The site on antibiotic biosynthesis monooxygenase from Citrobacter poses a problem of mixed chemistry. It is mostly helical and rich in glutamate, glutamine and arginine, with scattered nonpolar side chains. A binder must cover the oily patches while offering partners to the polar groups it takes out of water.

Target sequence: MENTQLLVIAHYYSRQGMGDKVNEELRLLAQASRQEPENIAYEFFRSTEDGDRFVIIETYRCEQGLEIHRQTEHFQRIGVGIINPLLERKEVKSFLTHADAPRS

Starting antibody Fv: VH: QVQLVQSGAEVKKPGASVKVSCKAFGYTFTEYGIHWVRQAPGQGLEWVGWIHPFTGLTRYAQKFQGRVTMTRDTSISTAYMELSRLRSDDTAVYYCARDDDYILGYAFAYWGQGTMVTVSS VL: DIQMTQSPSSVSASVGDRVTIACQASQSFKNNLNWYQQRPGKAPQLLIYKASTLQSGVPSRFSGSGSGTDFTLTINSLQPEDFATYYCQQGLLVHRTFGGGTKLEIK

Predicted starting complex, target first:
Amino acid sequence: MENTQLLVIAHYYSRQGMGDKVNEELRLLAQASRQEPENIAYEFFRSTEDGDRFVIIETYRCEQGLEIHRQTEHFQRIGVGIINPLLERKEVKSFLTHADAPRS
Amino acid sequence: QVQLVQSGAEVKKPGASVKVSCKAFGYTFTEYGIHWVRQAPGQGLEWVGWIHPFTGLTRYAQKFQGRVTMTRDTSISTAYMELSRLRSDDTAVYYCARDDDYILGYAFAYWGQGTMVTVSS
Amino acid sequence: DIQMTQSPSSVSASVGDRVTIACQASQSFKNNLNWYQQRPGKAPQLLIYKASTLQSGVPSRFSGSGSGTDFTLTINSLQPEDFATYYCQQGLLVHRTFGGGTKLEIK
């Protein structure tokens, strides 16, 4: 049993003026994503300097958690169907991390 | 009162196409996904695909890819499933079903009455 | 693709019996599992969502349990109207896969 987790950091660059809509849809996507069996955390943040910019920080119990996330109804509907067309671009990076060891 | 009403039974020859409609009542059509599920006589439920009415985004089961097209007309709250190059083993009852929210388990609480499609020589 | 395996494929039982139907998923889920009842000639009807929550109007003799990959549907005092086919369904991925079904027949 390995204590490896997957950390995902996504940068969303909304098309000019689309930040409010992207924010609204990210709230819905985050709520649904937190219910996924492999999701540990799903948080997103809007830049205070550029209202069209967002960072999403996701943590999964295993590498397959991101694959499952991308196949869910909410990711396909909201992420692919609504948010992606409102983005100028996005950058997604993932990192294998270690969970804390048990304390004894 | 949520209701899905499907078009009537169809009899087709092999090689033809069929287009089944599913008209939604009692809710905002663009807020929920529509799934299509078929059932051959004496067999289980088989997922065919999904469309979300707001965007028109679709996903199809692999075995139907290239033969199925799902569309919608939001002005009349109607979803469509078209299946082409029909074969005798496409004979089935075709259901539409509404996709509930994740809070309600992505369950299908509302189904159409079903449309029998018979493919015979 | 997630596979949903139901067992048994059929069961014979008498009115008043307790019947348990199993559903096994090829991937682990929390409670992302739904159950449907289908009477002959009718569309399926939702019984249970999120593994254990009864849909409105479903009698309390029905119950669902399980988490992860192993789920069960239990009928605790079989009634004549319960002779039907039962399907499990994963409620997570857009490709909404169903189990193969369990036909419940009168003995």

All structures and binding outcomes here are computed predictions, not measurements. H: and L: mark the antibody's heavy and light chains, unprefixed residues belong to the target, and numbering is sequential along each chain. Each mutant is built on and compared with the reference, the best design so far.

## Mutant 1

Problem: What happens on changing L:lysine 30 to arginine?

Solution: The mutant ranks far lower. In CDR-L1, L:Lys30 rests against Pro37, near the positive Arg61. Arginine keeps that repulsion and adds bulk, but the model finds no reliable binding arrangement, so the cause is uncertain.

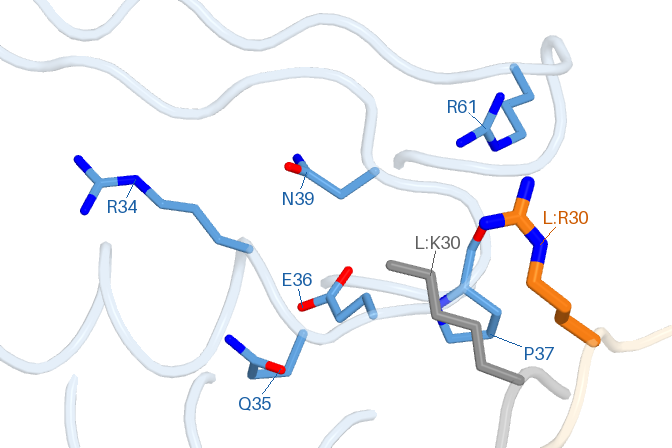
L:lysine 30 (gray) to arginine (orange), with target residues including Pro37 and Arg61 in blue. Each close-up shows one of several predicted models, with close polar atoms joined by dashes; the text counts only contacts that most of the models share.

## Mutant 2

Problem: How do H:histidine 52 to glutamate, H:leucine 57 to isoleucine and H:tyrosine 106 to lysine fare together?

Solution: By the model, binding is far less likely. In the reference, H:His52 lies against Arg77, H:Leu57 covers Gln76 and Val80, and H:Tyr106 contacts Glu73 and hydrogen-bonds to His74. The mutant cannot be placed with confidence, and no single mutation can be blamed.

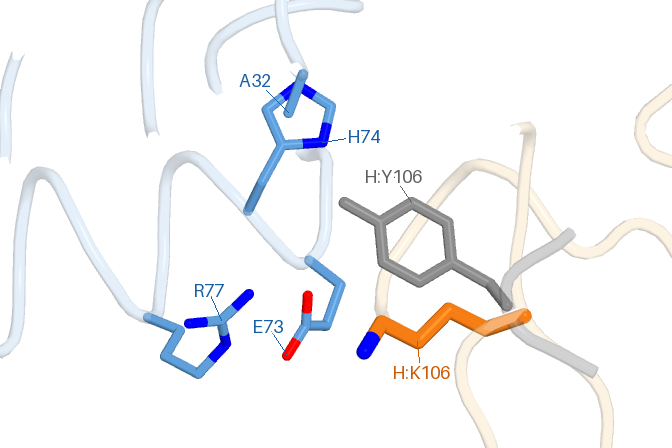
H:tyrosine 106 to lysine, with Glu73, His74 and Arg77.

## Mutant 3

Problem: What follows from L:asparagine 32 to histidine?

Solution: It ranks higher and becomes the reference. The CDR-L1 asparagine only grazes Gln35 and Pro37, whereas histidine packs against Gln35 and hydrogen-bonds to its backbone. The ring's longer reach probably outweighs the packing lost between H:Tyr106 and His74.

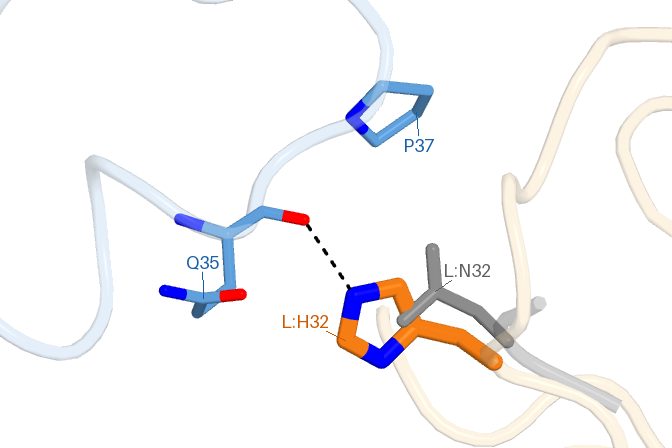
L:asparagine 32 to histidine, with Gln35 and Pro37.

## Mutant 4

Problem: With L:His32 in place, how does L:lysine 30 to arginine fare?

Solution: It again ranks far lower. Lysine still leans on Pro37, while the arginine mutant has no dependable structure to explain the drop.

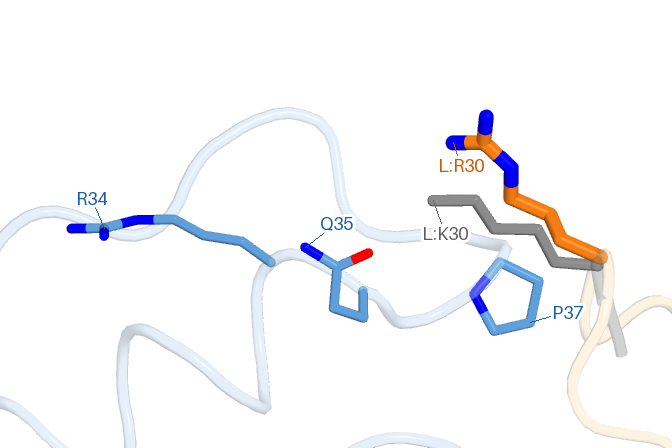
L:lysine 30 to arginine, laid onto the earlier design's pose, with Arg34, Gln35 and Pro37.

## Mutant 5

Problem: What does L:arginine 96 to tyrosine do?

Solution: It makes binding far less likely, by the model. L:Arg96, in CDR-L3, only brushes Glu73, yet the mutant has no convincing fit. Opposite charges attract at a distance, so the arginine may matter even without close contact.

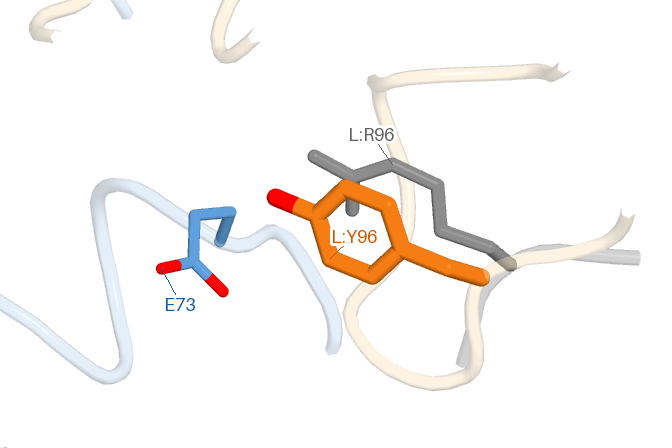
L:arginine 96 to tyrosine, with Glu73.

## Mutant 6

Problem: How does L:leucine 93 to serine compare?

Solution: This mutant ranks far lower. The CDR-L3 leucine sits against Gln71 and Thr72. Small, polar serine probably cannot cover that surface, though its placement is uncertain.

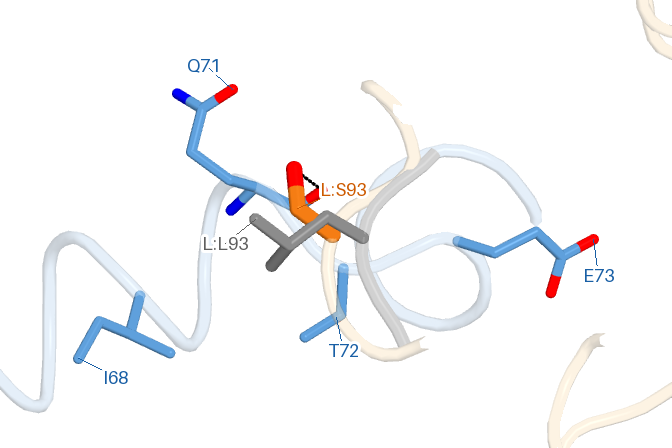
L:leucine 93 to serine, with Gln71 and Thr72.

## Mutant 7

Problem: What about L:arginine 96 to leucine?

Solution: Leucine ranks far lower and gives no trustworthy complex. An aromatic and an aliphatic replacement now fare alike, suggesting that the important loss is the positive charge near Glu73.

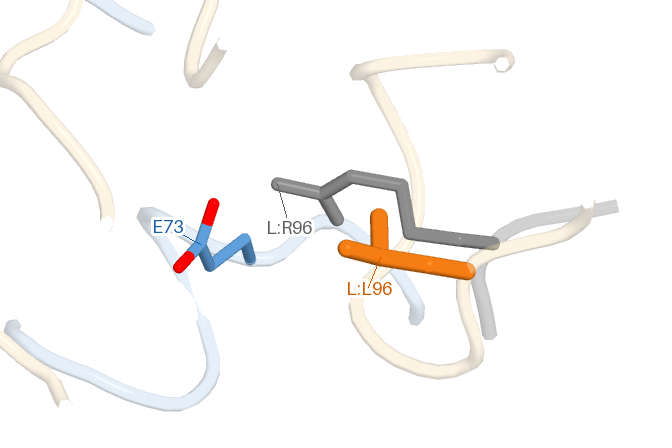
L:arginine 96 to leucine, with Glu73.

## Mutant 8

Problem: What is the effect of L:leucine 92 to isoleucine?

Solution: The model finds binding far less likely. In CDR-L3, L:Leu92 nestles against Pro37 and Thr72, and its backbone hydrogen-bonds to that of Glu73. Isoleucine branches closer to the backbone and might disturb this fit, but no reliable structure confirms that.

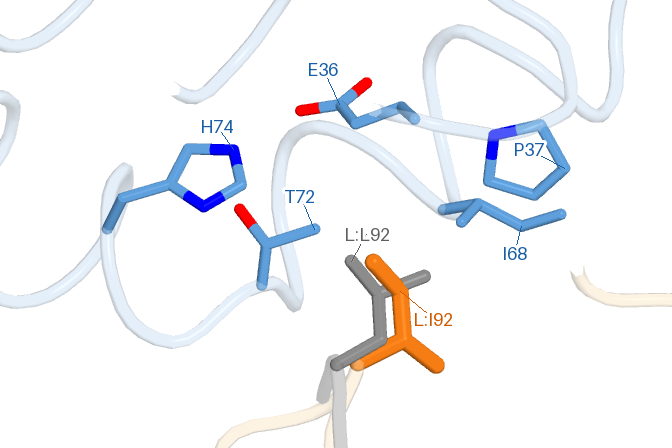
L:leucine 92 to isoleucine, with Pro37 and Thr72.

## Mutant 9

Problem: What comes of combining H:glycine 56 to aspartate, L:lysine 30 to arginine and L:histidine 95 to proline?

Solution: The combination ranks far lower and cannot be confidently positioned. Neither H:Gly56 nor L:His95 touches the target steadily, while L:Lys30 contacts Pro37. Arginine alone already hurts this reference, so the other mutations cannot be judged.

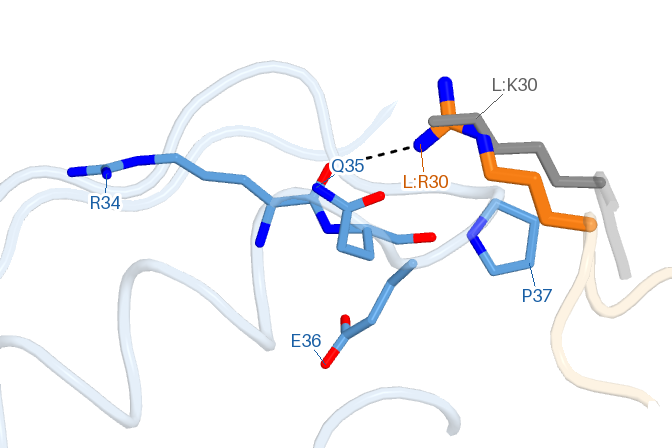
L:lysine 30 to arginine, with Arg34, Gln35, Glu36 and Pro37.

## Mutant 10

Problem: Where does H:histidine 52 to tyrosine rank?

Solution: It ranks far higher and is carried forward. In CDR-H2, tyrosine keeps histidine's contact with Arg77 and also reaches Ile82, so the larger ring probably helps by burying more nonpolar surface. Elsewhere, H:Tyr106 gains a hydrogen bond to Glu73, and H:Tyr102 loses one to Gln31.

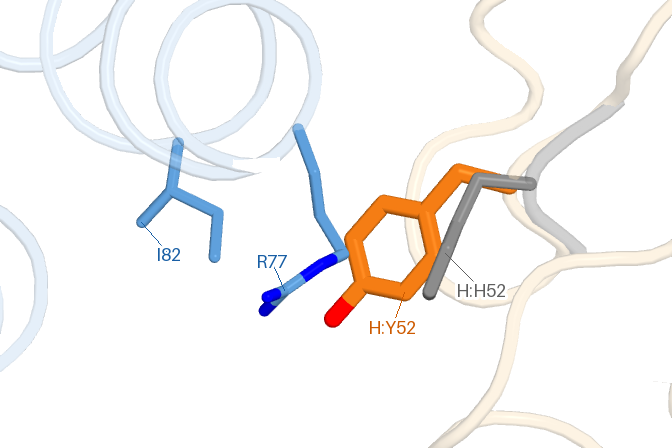
H:histidine 52 to tyrosine, with Arg77 and Ile82.

## Mutant 11

Problem: What results from H:aspartate 99 to asparagine, H:aspartate 100 to arginine and L:valine 94 to leucine together?

Solution: The mutant is more likely to bind, by the model, and becomes the reference. In CDR-H3, H:Asp99 holds a negative charge near Glu73, whereas neutral asparagine hydrogen-bonds to it. L:Leu94 keeps valine's backbone bond to Gln71 and contact with Gln76, and also reaches Glu73. Neither H:Asp100 nor H:Arg100 has a lasting target contact.

Around them, H:His35 gains a hydrogen bond to Glu73, H:Tyr102 trades packing against Gln31 and Ala32 for hydrogen bonds to Arg77, and H:Thr55 leaves Gly81. Relief of charge repulsion is a plausible explanation, but no mutation is tested alone.

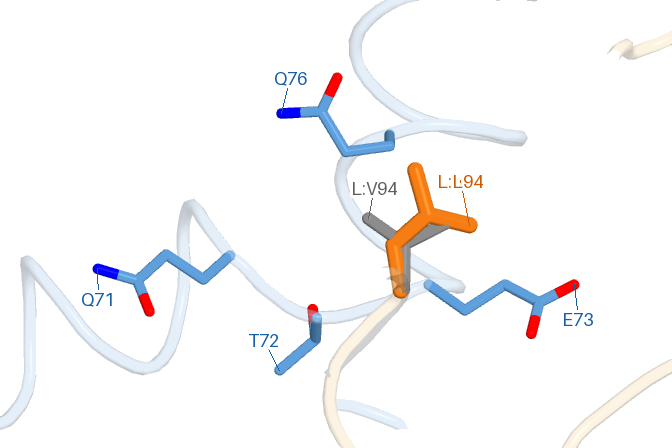
L:valine 94 to leucine, with Gln71, Glu73 and Gln76.

## Mutant 12

Problem: How does L:leucine 93 to aspartate fare?

Solution: It ranks lower. Leucine's packing against Gln71 and Thr72 dwindles to glancing contacts, and L:Lys30 loses a hydrogen bond to Gln35, although H:Ile103 gains contact with Leu28. As with serine, a short polar side chain seems a poor substitute for leucine's nonpolar bulk.

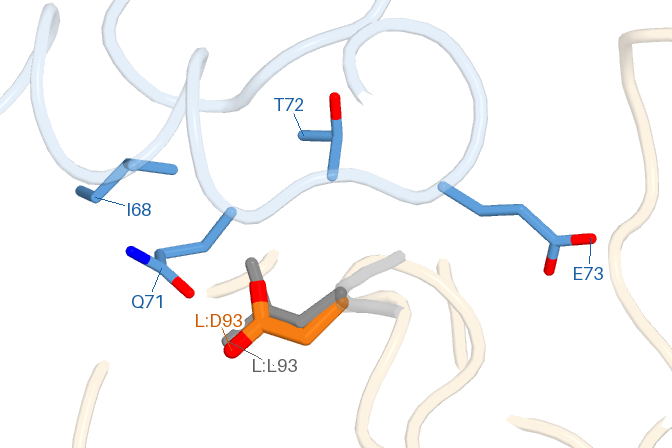
L:leucine 93 to aspartate, with Ile68, Gln71, Thr72 and Glu73.

## Mutant 13

Problem: What does H:tyrosine 102 to phenylalanine do?

Solution: Binding becomes less likely, by the model. The CDR-H3 ring still lies against Arg77, but both the side-chain and backbone hydrogen bonds to it disappear. Since only a hydroxyl is removed, that group probably helps hold the arrangement together.

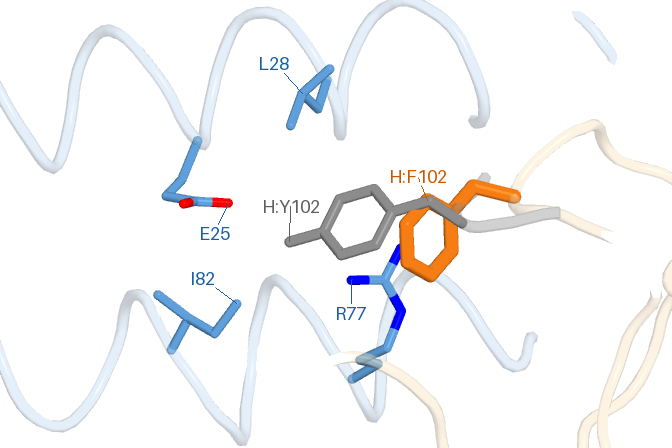
H:tyrosine 102 to phenylalanine, with Leu28 and Arg77.

## Mutant 14

Problem: What happens with L:arginine 96 to lysine?

Solution: It ranks about the same, and arginine stays. In this reference L:Arg96 forms a salt bridge with Glu73, which lysine preserves, while H:Tyr102 adds contact with Leu28. Alongside the earlier tyrosine and leucine mutants, this suggests that charge matters more here than exact shape.

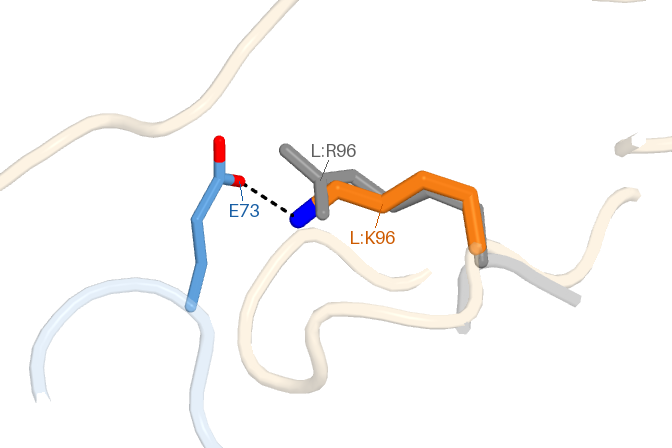
L:arginine 96 to lysine, with Glu73.

## Mutant 15

Problem: How does L:lysine 30 to arginine fare on the present reference?

Solution: This time it ranks about level, and lysine is retained. Both residues hydrogen-bond to Gln35 and touch Pro37. Arginine adds packing against Gln35 and a bond to the Arg34 backbone, with no clear benefit. The contacts do not explain its earlier penalty; perhaps the improved interface is more tolerant.

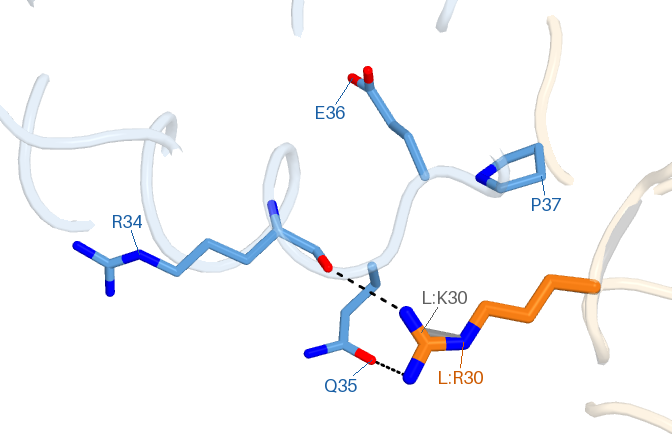
L:lysine 30 to arginine, with Arg34, Gln35 and Pro37.

## Mutant 16

Problem: What is the joint effect of H:arginine 59 to glutamine, H:tyrosine 102 to asparagine and L:phenylalanine 29 to alanine?

Solution: The mutant ranks far lower. H:Gln59 keeps the hydrogen bond to Gln76, and L:Ala29, like phenylalanine, only skims Pro37. H:Asn102 retains packing and the backbone bond with Arg77 but loses the side-chain bond.

Elsewhere, H:Thr55 regains Gly81, but H:Ile103 loses packing with Ala32, L:Leu92 with Thr72, and L:Lys30 its bond to Gln35. Removing two aromatic rings may loosen the loops, though the mutations' effects cannot be separated.

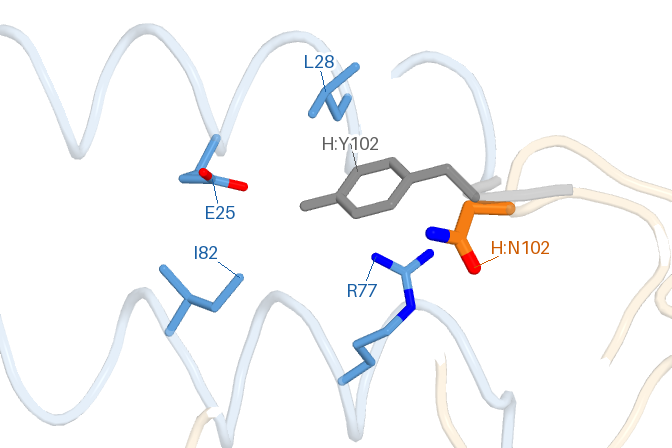
H:tyrosine 102 to asparagine, with Leu28 and Arg77.

## What this target wants

The best design is mutant 11, which ranks far higher than the start. It carries L:His32, H:Tyr52, H:Asn99, H:Arg100 and L:Leu94.

Final design: VH: QVQLVQSGAEVKKPGASVKVSCKAFGYTFTEYGIHWVRQAPGQGLEWVGWIYPFTGLTRYAQKFQGRVTMTRDTSISTAYMELSRLRSDDTAVYYCARNRDYILGYAFAYWGQGTMVTVSS VL: DIQMTQSPSSVSASVGDRVTIACQASQSFKNHLNWYQQRPGKAPQLLIYKASTLQSGVPSRFSGSGSGTDFTLTINSLQPEDFATYYCQQGLLLHRTFGGGTKLEIK

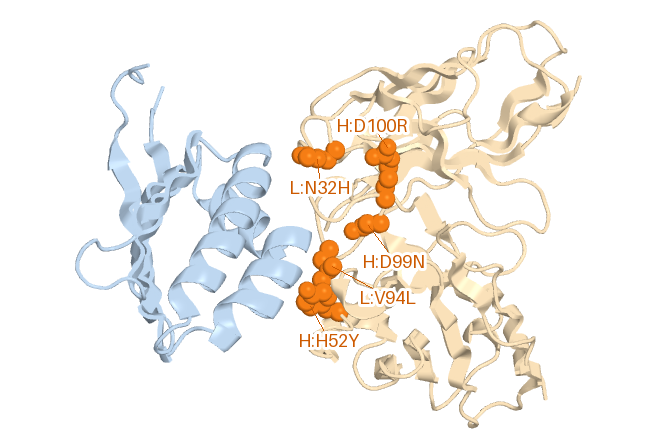
The final complex, with the target pale blue, the binder pale orange and side chains that differ from the start as orange spheres.

The predictions favor surrounding Glu73 with complementary partners: a positive charge from L:Arg96 or lysine, and hydrogen bonds from H:His35 and H:Asn99. Around Arg77 they favor tyrosines, with H:Tyr52 reaching Ile82 and H:Tyr102 supplying its hydroxyl. H:Trp50 and H:Tyr106 add aromatic contacts, though neither is tested alone.

Along Gln71 to Glu73, the preferred pattern is leucine packing from L:Leu92, L:Leu93 and L:Leu94, with backbone hydrogen bonds at either end. At Gln35, it is a polar side chain long enough to reach the backbone, as L:His32 does.

The predictions argue against uncharged replacements for L:Arg96, short polar ones for L:Leu93, isoleucine for L:Leu92 and phenylalanine for H:Tyr102, and probably against negative charge beside Glu73. Arginine in place of L:Lys30 is at best neutral, even when it makes more contacts.